Side-chain substitutions in a nanobody against a RelE/ParE family toxin

The starting design is a 126-residue nanobody (VHH) modelled against a bacterial RelE/ParE family toxin from a type II toxin-antitoxin system.

Target sequence: MTEYSITFARSARKELEALDAKIVNKIFPKIESLSGNSRPHNCIKLQDSRNLWRMRVGNYRVIYTINDSTRLIDIIAVRHRRDAYK

Starting nanobody: QVQLVESGGGLVQPGGSLRLSCAASGFSWVEFLIYYLGWFRQAPGQGLEAVAAIGHFGGRTYYADSVKGRFTISRDNSKNTLYLQMNSLRAEDTAVYYCAAARNWRAILSGNADYWGQGTLVTVSS

Co-folded model of the target and the binder:
């Protein structure tokens, strides 16, 4: 029961497009690994009403939602740590 | 403007090998990366069959039982290209092979894809 589908919101796609390819190549495999482990030890649930999760990848943060009933992870944002809460 | 174009089909004897390629154009490399990719085939008089599928970086794969251990799906995201290595080919592998791209795993496995190639014919003749 480890097979989640991963989708990308338009905002996350645009943020990935703006990053250098070397950075995307470091981040994206960690995003794909969420399909097998939706709540890795380097993630936290954000303390707001939007049911958001944050995974750390180096200096970047991946913001995503989890729907366990549909086995769907939606990637909302990929941001540098300095920009994640601004 | 998004296009998927297959190549590498042809005539081969039973026990032989072929490597199919599917070149994608009209995607940014990041956009190509977000798609699940798959190979489908349709033999004469038959319905469309899912052959193999692959996730974004190859960490997730599917193979039809009829091809397991003989076919290998792979993708090269730097070239926007999907591959199917077909070994130990049999007469029943004769079909038109299509590549496809979908945004979620269930869609690629069910053939509910956003984009399809035009197909390449593979003939395995004894």

Numbering runs sequentially along each chain and follows no antibody scheme. The structures are computed, and every statement about binding is a prediction drawn from them, with nothing measured.

The binder's CDR1 lays Trp29, Val30, Leu33 and Ile34 on a largely helical target surface that includes Leu16, Ala21, Val24 and Phe28. Binder Ser28 and Tyr36 add hydrogen bonds on either side. CDR2 meets the target's Phe28 and its acidic Glu3 and Glu32, while CDR3 brings Arg103 close to the like charge of target Arg13. Each mutant is built from and compared with the best design so far, called the template.

1. Leu33 to Trp enlarges a CDR1 residue that rests against target Phe28. Predicted affinity decreases. The mutant cannot be placed on the target with confidence, so crowding by the indole ring is only a guess.

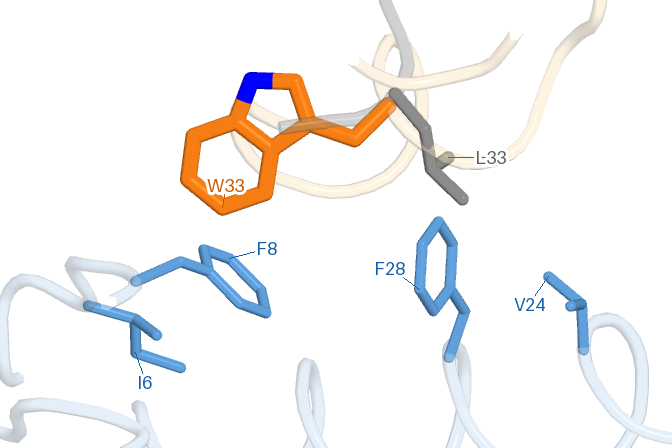
Leu33 to Trp, with the old side chain in gray, the new one in orange and target Ile6, Phe8, Val24 and Phe28 in blue. These views use one predicted model apiece and draw its polar contacts as dashes; the discussion ignores those that don't recur across predictions.

2. His56 to Arg comes with Trp105 to Gln. The histidine contacts target Phe28 and Glu32, and the tryptophan grazes target Ser5. The pair is predicted to be tolerated, without gain, and is not kept. Arg56 forms a salt bridge with target Glu32 and a hydrogen bond to the Ile6 backbone, but binder Tyr36, Phe57 and Arg60 each lose a hydrogen bond, which may cancel the benefit.

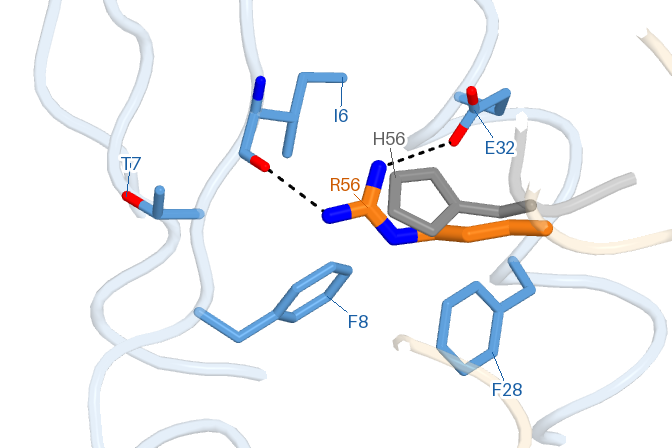
His56 to Arg, with target Ile6, Phe8, Phe28 and Glu32.

3. Ser28 to Glu replaces the hydrogen-bond partner of target Glu17. This mutant comes out behind in the prediction. It has no reliable bound arrangement, though repulsion between neighbouring carboxylates is a plausible cause.

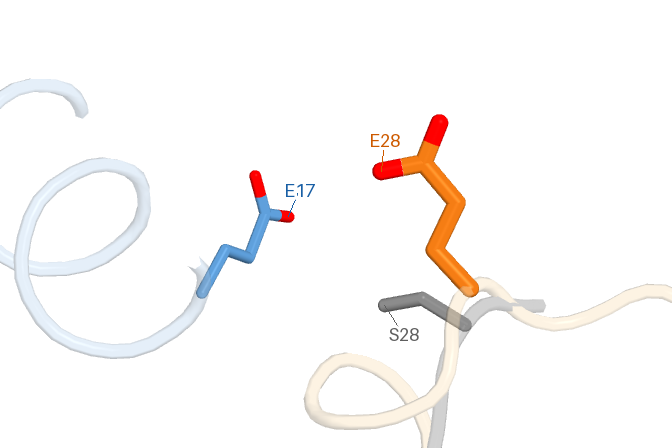
Ser28 to Glu beside target Glu17.

4. Leu33 to Met puts a flexible chain where leucine meets target Phe28. Predicted binding is about the same, and leucine stays. Methionine keeps that contact and also reaches target Val24, suggesting that either medium-sized hydrophobic chain fills the space adequately.

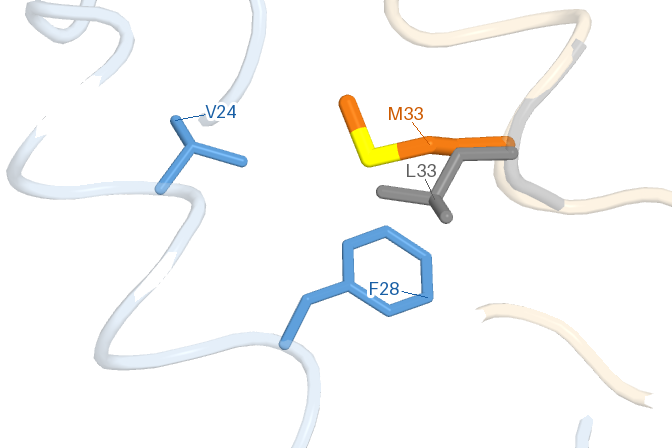
Leu33 to Met, with target Val24 and Phe28.

5. Asn104 to Ser shortens a CDR3 residue that only brushes target Ser5. The prediction hardly moves, so the template stands. Serine skims the target strand from Ser5 to Thr7, apparently trading one marginal contact for another.

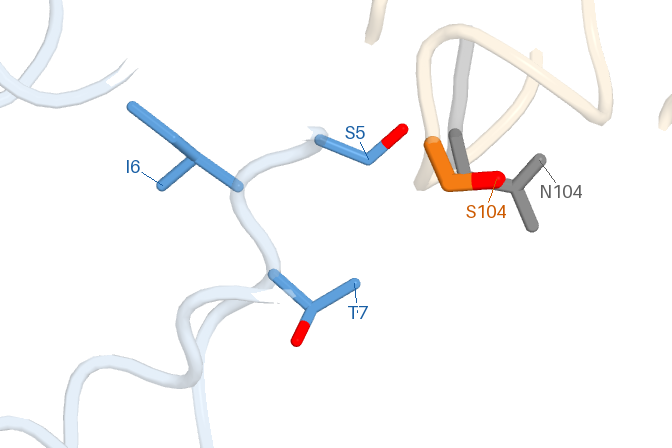
Asn104 to Ser, with target Ser5, Ile6 and Thr7.

6. Ser28 to Arg and Arg103 to Gln alter the partner of target Glu17 and the positive charge near target Arg13. Predicted affinity is essentially unchanged, and neither is carried forward. Gln103 now hydrogen-bonds to Arg13, whereas Arg28 scarcely reaches Glu17, so a gain and a loss may be offsetting each other.

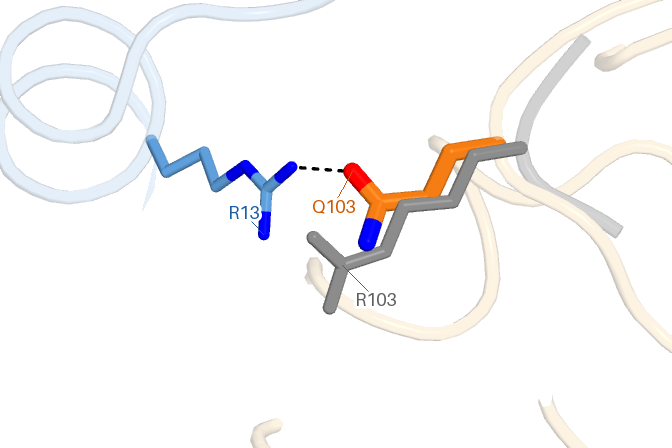
Arg103 to Gln beside target Arg13.

7. Arg60 to His changes a CDR2 residue that forms a salt bridge with target Glu3 and hydrogen bonds to the backbone of Glu3 and Tyr4. The mutant comes out level in the prediction and is set aside. Histidine still lies against Glu3 and hydrogen-bonds to it, which suggests that the salt bridge is dispensable.

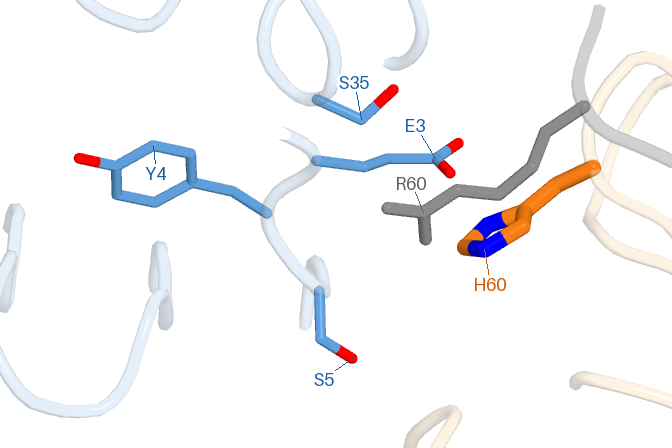
Arg60 to His, with target Glu3, Tyr4, Ser5 and Ser35.

8. Trp29 to Arg is paired with Asn104 to Thr. The tryptophan covers target Ala21 and Val24, and the asparagine lightly touches target Ser5. Predicted binding is stronger, and this becomes the template. Arg29 retains the Ala21 contact, Thr104 settles against Ser5, and the backbone of binder Gly59 gains a hydrogen bond to target Glu32. Closer seating of CDR2 and CDR3 could explain the gain, but neither substitution can be credited alone.

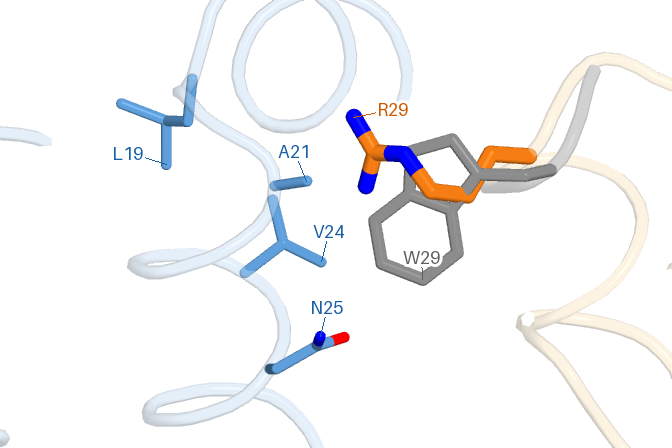
Trp29 to Arg, with target Leu19, Ala21, Val24 and Asn25.

9. Ser28 to Arg, now by itself, removes the hydroxyl facing target Glu17. The substitution is expected to hurt. Arginine lies against the glutamate with no hydrogen bond or salt bridge, so opposite charge seems a poor replacement for a well-placed short donor. Gln103 may have masked this cost in mutant 6, although the template differed.

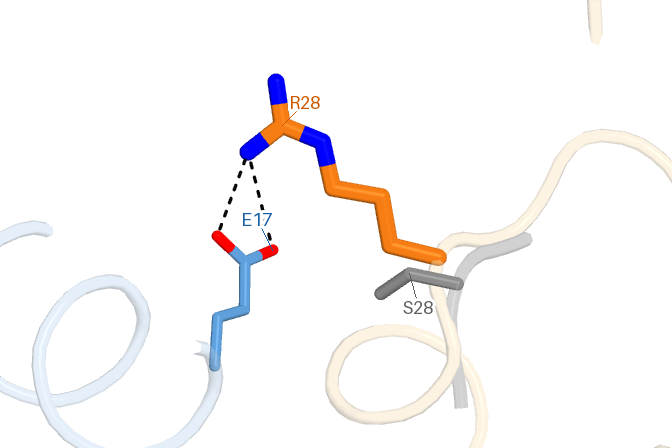
Ser28 to Arg beside target Glu17.

10. Ser28 to Gly and Trp105 to Tyr change the serine bonded to target Glu17 and a tryptophan whose backbone, in this template, bonds to target Ser5. Predicted affinity decreases. Tyr105 preserves the backbone bond, while Gly28 makes no lasting contact, making the missing serine the likelier cause.

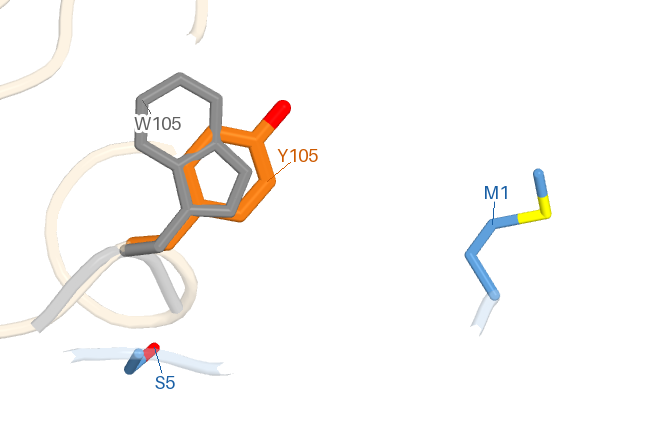
Trp105 to Tyr, with target Met1 and Ser5.

11. Val30 to Ile accompanies Trp105 to Tyr. The valine sits on target Leu16 and Glu17, and the tryptophan backbone bonds to target Ser5. Together they are predicted to be tolerated, and the template is unchanged. Ile30 extends to target Val24 with no evident benefit, and Tyr105 again holds the backbone bond, which supports blaming Gly28 in the previous mutant.

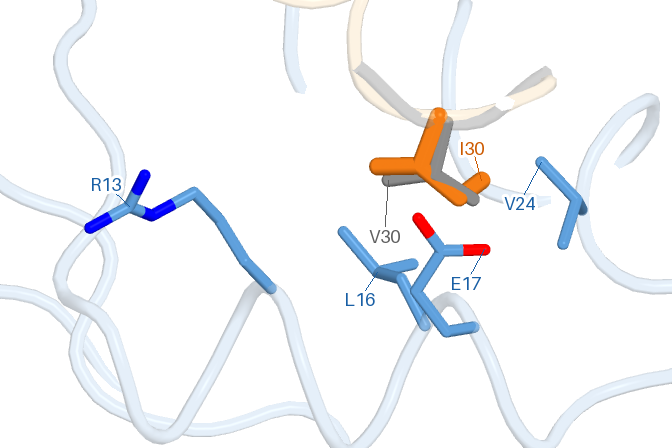
Val30 to Ile, with target Arg13, Leu16, Glu17 and Val24.

12. Thr104 to Leu puts a larger, nonpolar chain where threonine rests on target Ser5. Predicted affinity increases, and Leu104 joins the template. Leucine makes only glancing contact with target Ser5, Thr7 and Leu72, and binder Ile34 loses its contact with target Phe28. Nonpolar cover over the strands may help, but the contacts do not really explain the result.

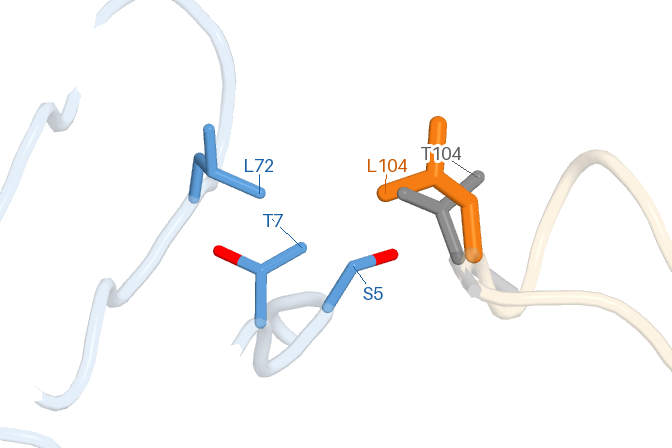
Thr104 to Leu, with target Ser5, Thr7 and Leu72.

13. Gly55 to Arg and Gly59 to Leu add side chains to CDR2, where Gly55 grazes target Glu32 and the Gly59 backbone bonds to it. The combination is predicted to be damaging. Arg55 gains a salt bridge to target Glu3 and a bond to the Tyr4 backbone, and Leu59 contacts target Pro29 and Glu32. However, binder His56 loses its backbone bond to Glu32 and binder Arg60 its bond to Tyr4, as though the added bulk displaces the loop.

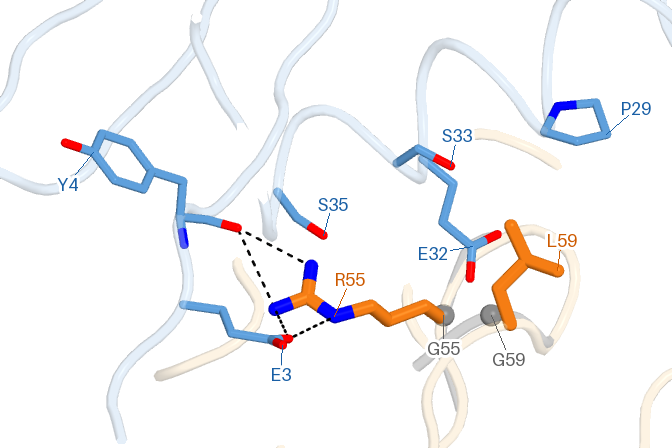
Gly55 to Arg and Gly59 to Leu, with target Glu3, Tyr4, Pro29 and Glu32.

14. Gly55 to Ile changes only the glycine that skims target Glu32. Predicted binding is weaker. Isoleucine presses on Glu32, binder His56 gains a hydrogen bond to it, and binder Ile34 regains target Phe28. Against that, binder Gly59 and Arg60 lose their bonds to target Glu32 and Tyr4, respectively, again suggesting a disturbed loop.

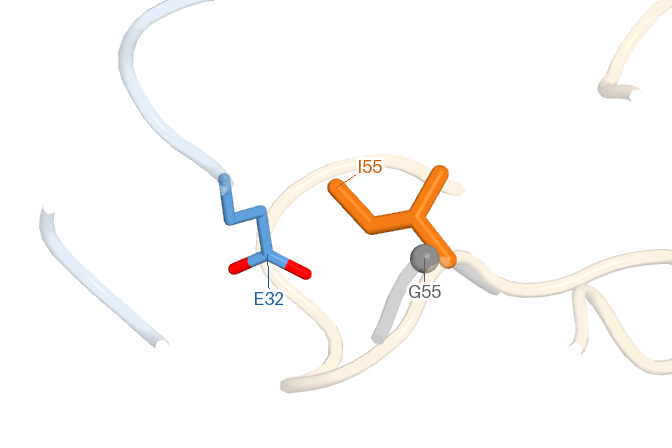
Gly55 to Ile beside target Glu32.

15. Ile34 to Leu is combined with Leu104 to Asn. The isoleucine lies on target Phe8 and Arg13, and the leucine brushes target Ser5, Thr7 and Leu72. The mutant comes out far behind in the prediction, and no dependable complex emerges. Restoring asparagine probably gives up an earlier gain, and different branching at 34 may fit poorly, but the effects cannot be separated.

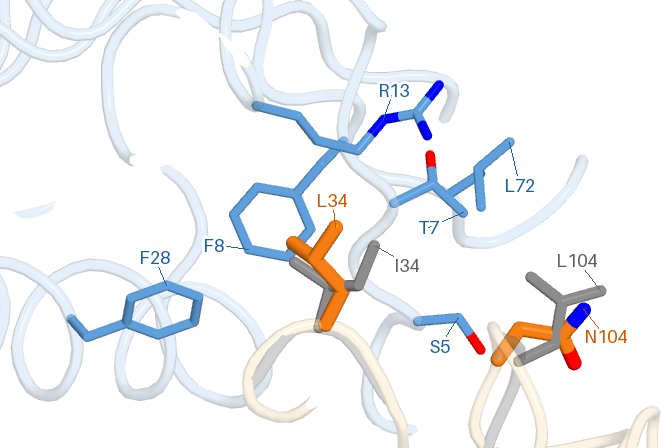
Ile34 to Leu and Leu104 to Asn laid onto the template's pose, with target Ser5, Thr7, Phe8, Arg13, Phe28 and Leu72.

16. Arg60 to Ile replaces the side chain that pairs with target Glu3 and bonds to the Tyr4 backbone. This is predicted to be advantageous and is carried forward. Isoleucine nestles against target Glu3 and Glu32, and the backbone of binder Gly58 gains a hydrogen bond to Glu32. Exposed salt bridges often contribute little, and a compact nonpolar chain may let the loop close more snugly around Glu32.

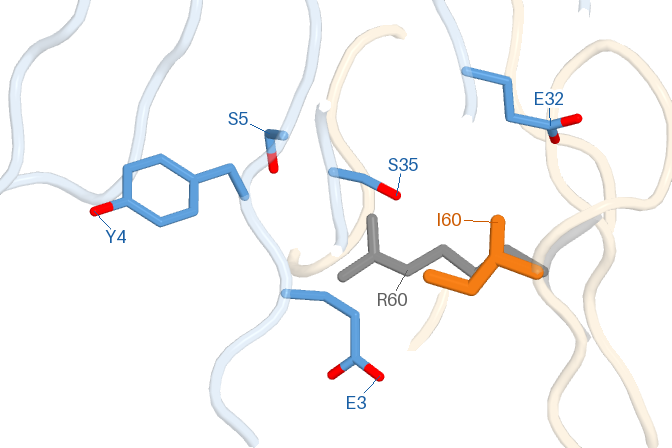
Arg60 to Ile, with target Glu3, Tyr4, Glu32 and Ser35.

17. Gly55 to Ser introduces a small polar group where glycine just reaches target Glu32. Predicted affinity decreases. Serine hydrogen-bonds to Glu32, but the bond from binder Gly58 disappears. Every mutant at 55 has cost the loop a backbone bond to this glutamate, so even a small side chain seems to interfere.

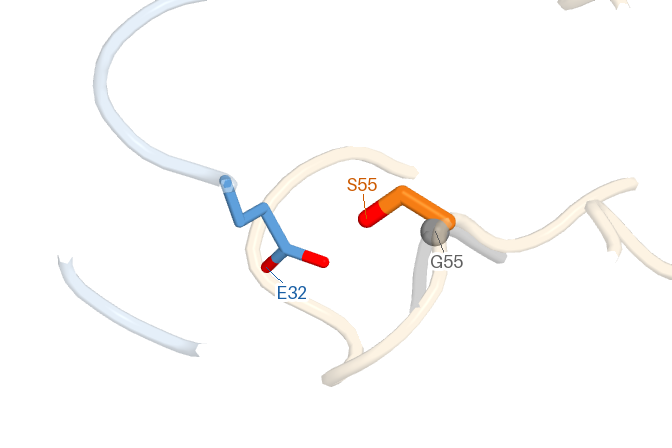
Gly55 to Ser beside target Glu32.

18. Tyr36 to Trp and Trp105 to Arg alter links to one target strand: the tyrosine bonds to the backbone of target Ile6, and the tryptophan's own backbone to target Ser5. Predicted binding is much weaker. Trp36 has no stable contact, and Arg105 exchanges the Ser5 bond for a salt bridge with target Glu3. Binder Leu104 also leaves Ser5, and binder Gly58 loses its bond to target Glu32. A loosened hold on the strand is the likely cause, with either substitution possibly responsible.

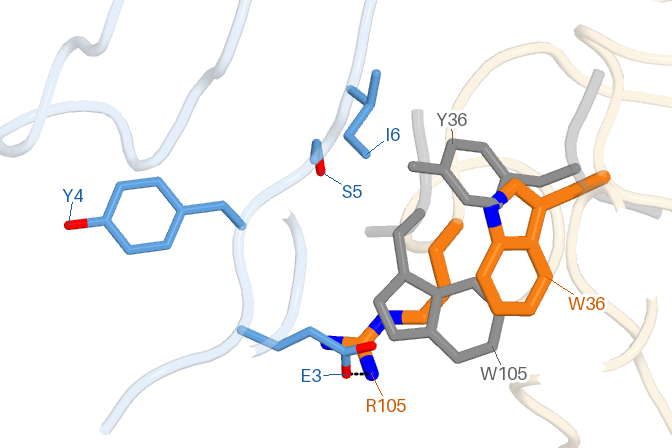
Tyr36 to Trp and Trp105 to Arg, with target Glu3, Tyr4, Ser5 and Ile6.

19. Trp105 to Asn puts a small amide on the residue whose backbone bonds to target Ser5. It is expected to hurt badly, and the mutant finds no convincing position on the target. A large ring may support CDR3 in this template, as the tyrosine results suggest. Glutamine was tolerated in mutant 2, but alongside another substitution and before the Ser5 bond had formed.

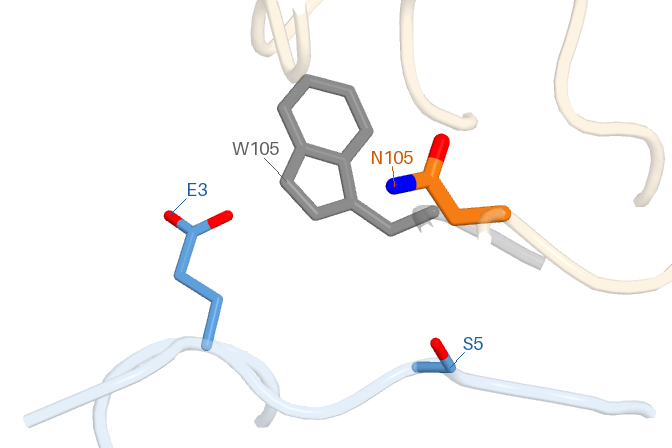
Trp105 to Asn, with target Glu3 and Ser5.

The best design overall is mutant 16, which differs from the start by Trp29 to Arg, Arg60 to Ile and Asn104 to Leu. Its predicted binding is far stronger than that of the starting design, with moderate confidence in the modelled interface.

Final nanobody: QVQLVESGGGLVQPGGSLRLSCAASGFSRVEFLIYYLGWFRQAPGQGLEAVAAIGHFGGITYYADSVKGRFTISRDNSKNTLYLQMNSLRAEDTAVYYCAAARLWRAILSGNADYWGQGTLVTVSS

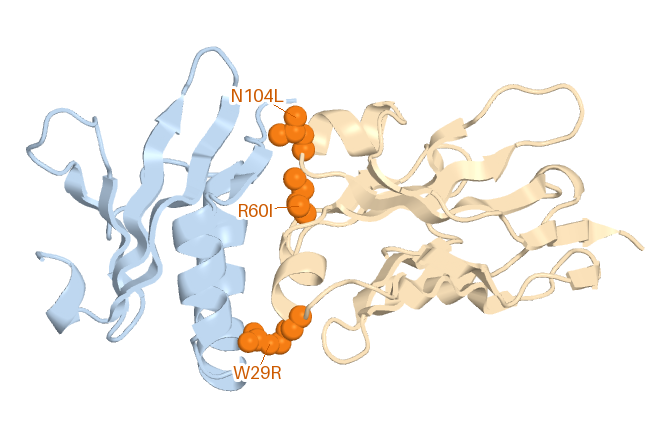
The final complex, with the target in pale blue, the binder in pale orange and the side chains that differ from the start as orange spheres.

On the target's helices, the predictions favor medium-sized hydrophobic chains from CDR1: Val or Ile at 30 against target Leu16, Leu or Met at 33 against target Phe28, and Ile retained at 34 against target Phe8 and Arg13. Binder Ser28 is preferred over Glu, Arg or Gly as the partner of target Glu17. Binder Arg29 fits by resting on target Ala21 and bonding to the Leu19 backbone, though its contribution is never isolated.

Around target Glu32, they favor a CDR2 that offers backbone hydrogen bonds from residues 56 to 59, with His56 and Phe57 covering target Phe28, glycine at 55 and nonpolar isoleucine at 60. Along the target strand bearing Ser5 and Ile6, they favor keeping binder Tyr36, with leucine at 104 and an aromatic residue at 105. The things to avoid are tryptophan at 33, a side chain at 55, asparagine at 105, and new salt bridges that come at the cost of these backbone hydrogen bonds.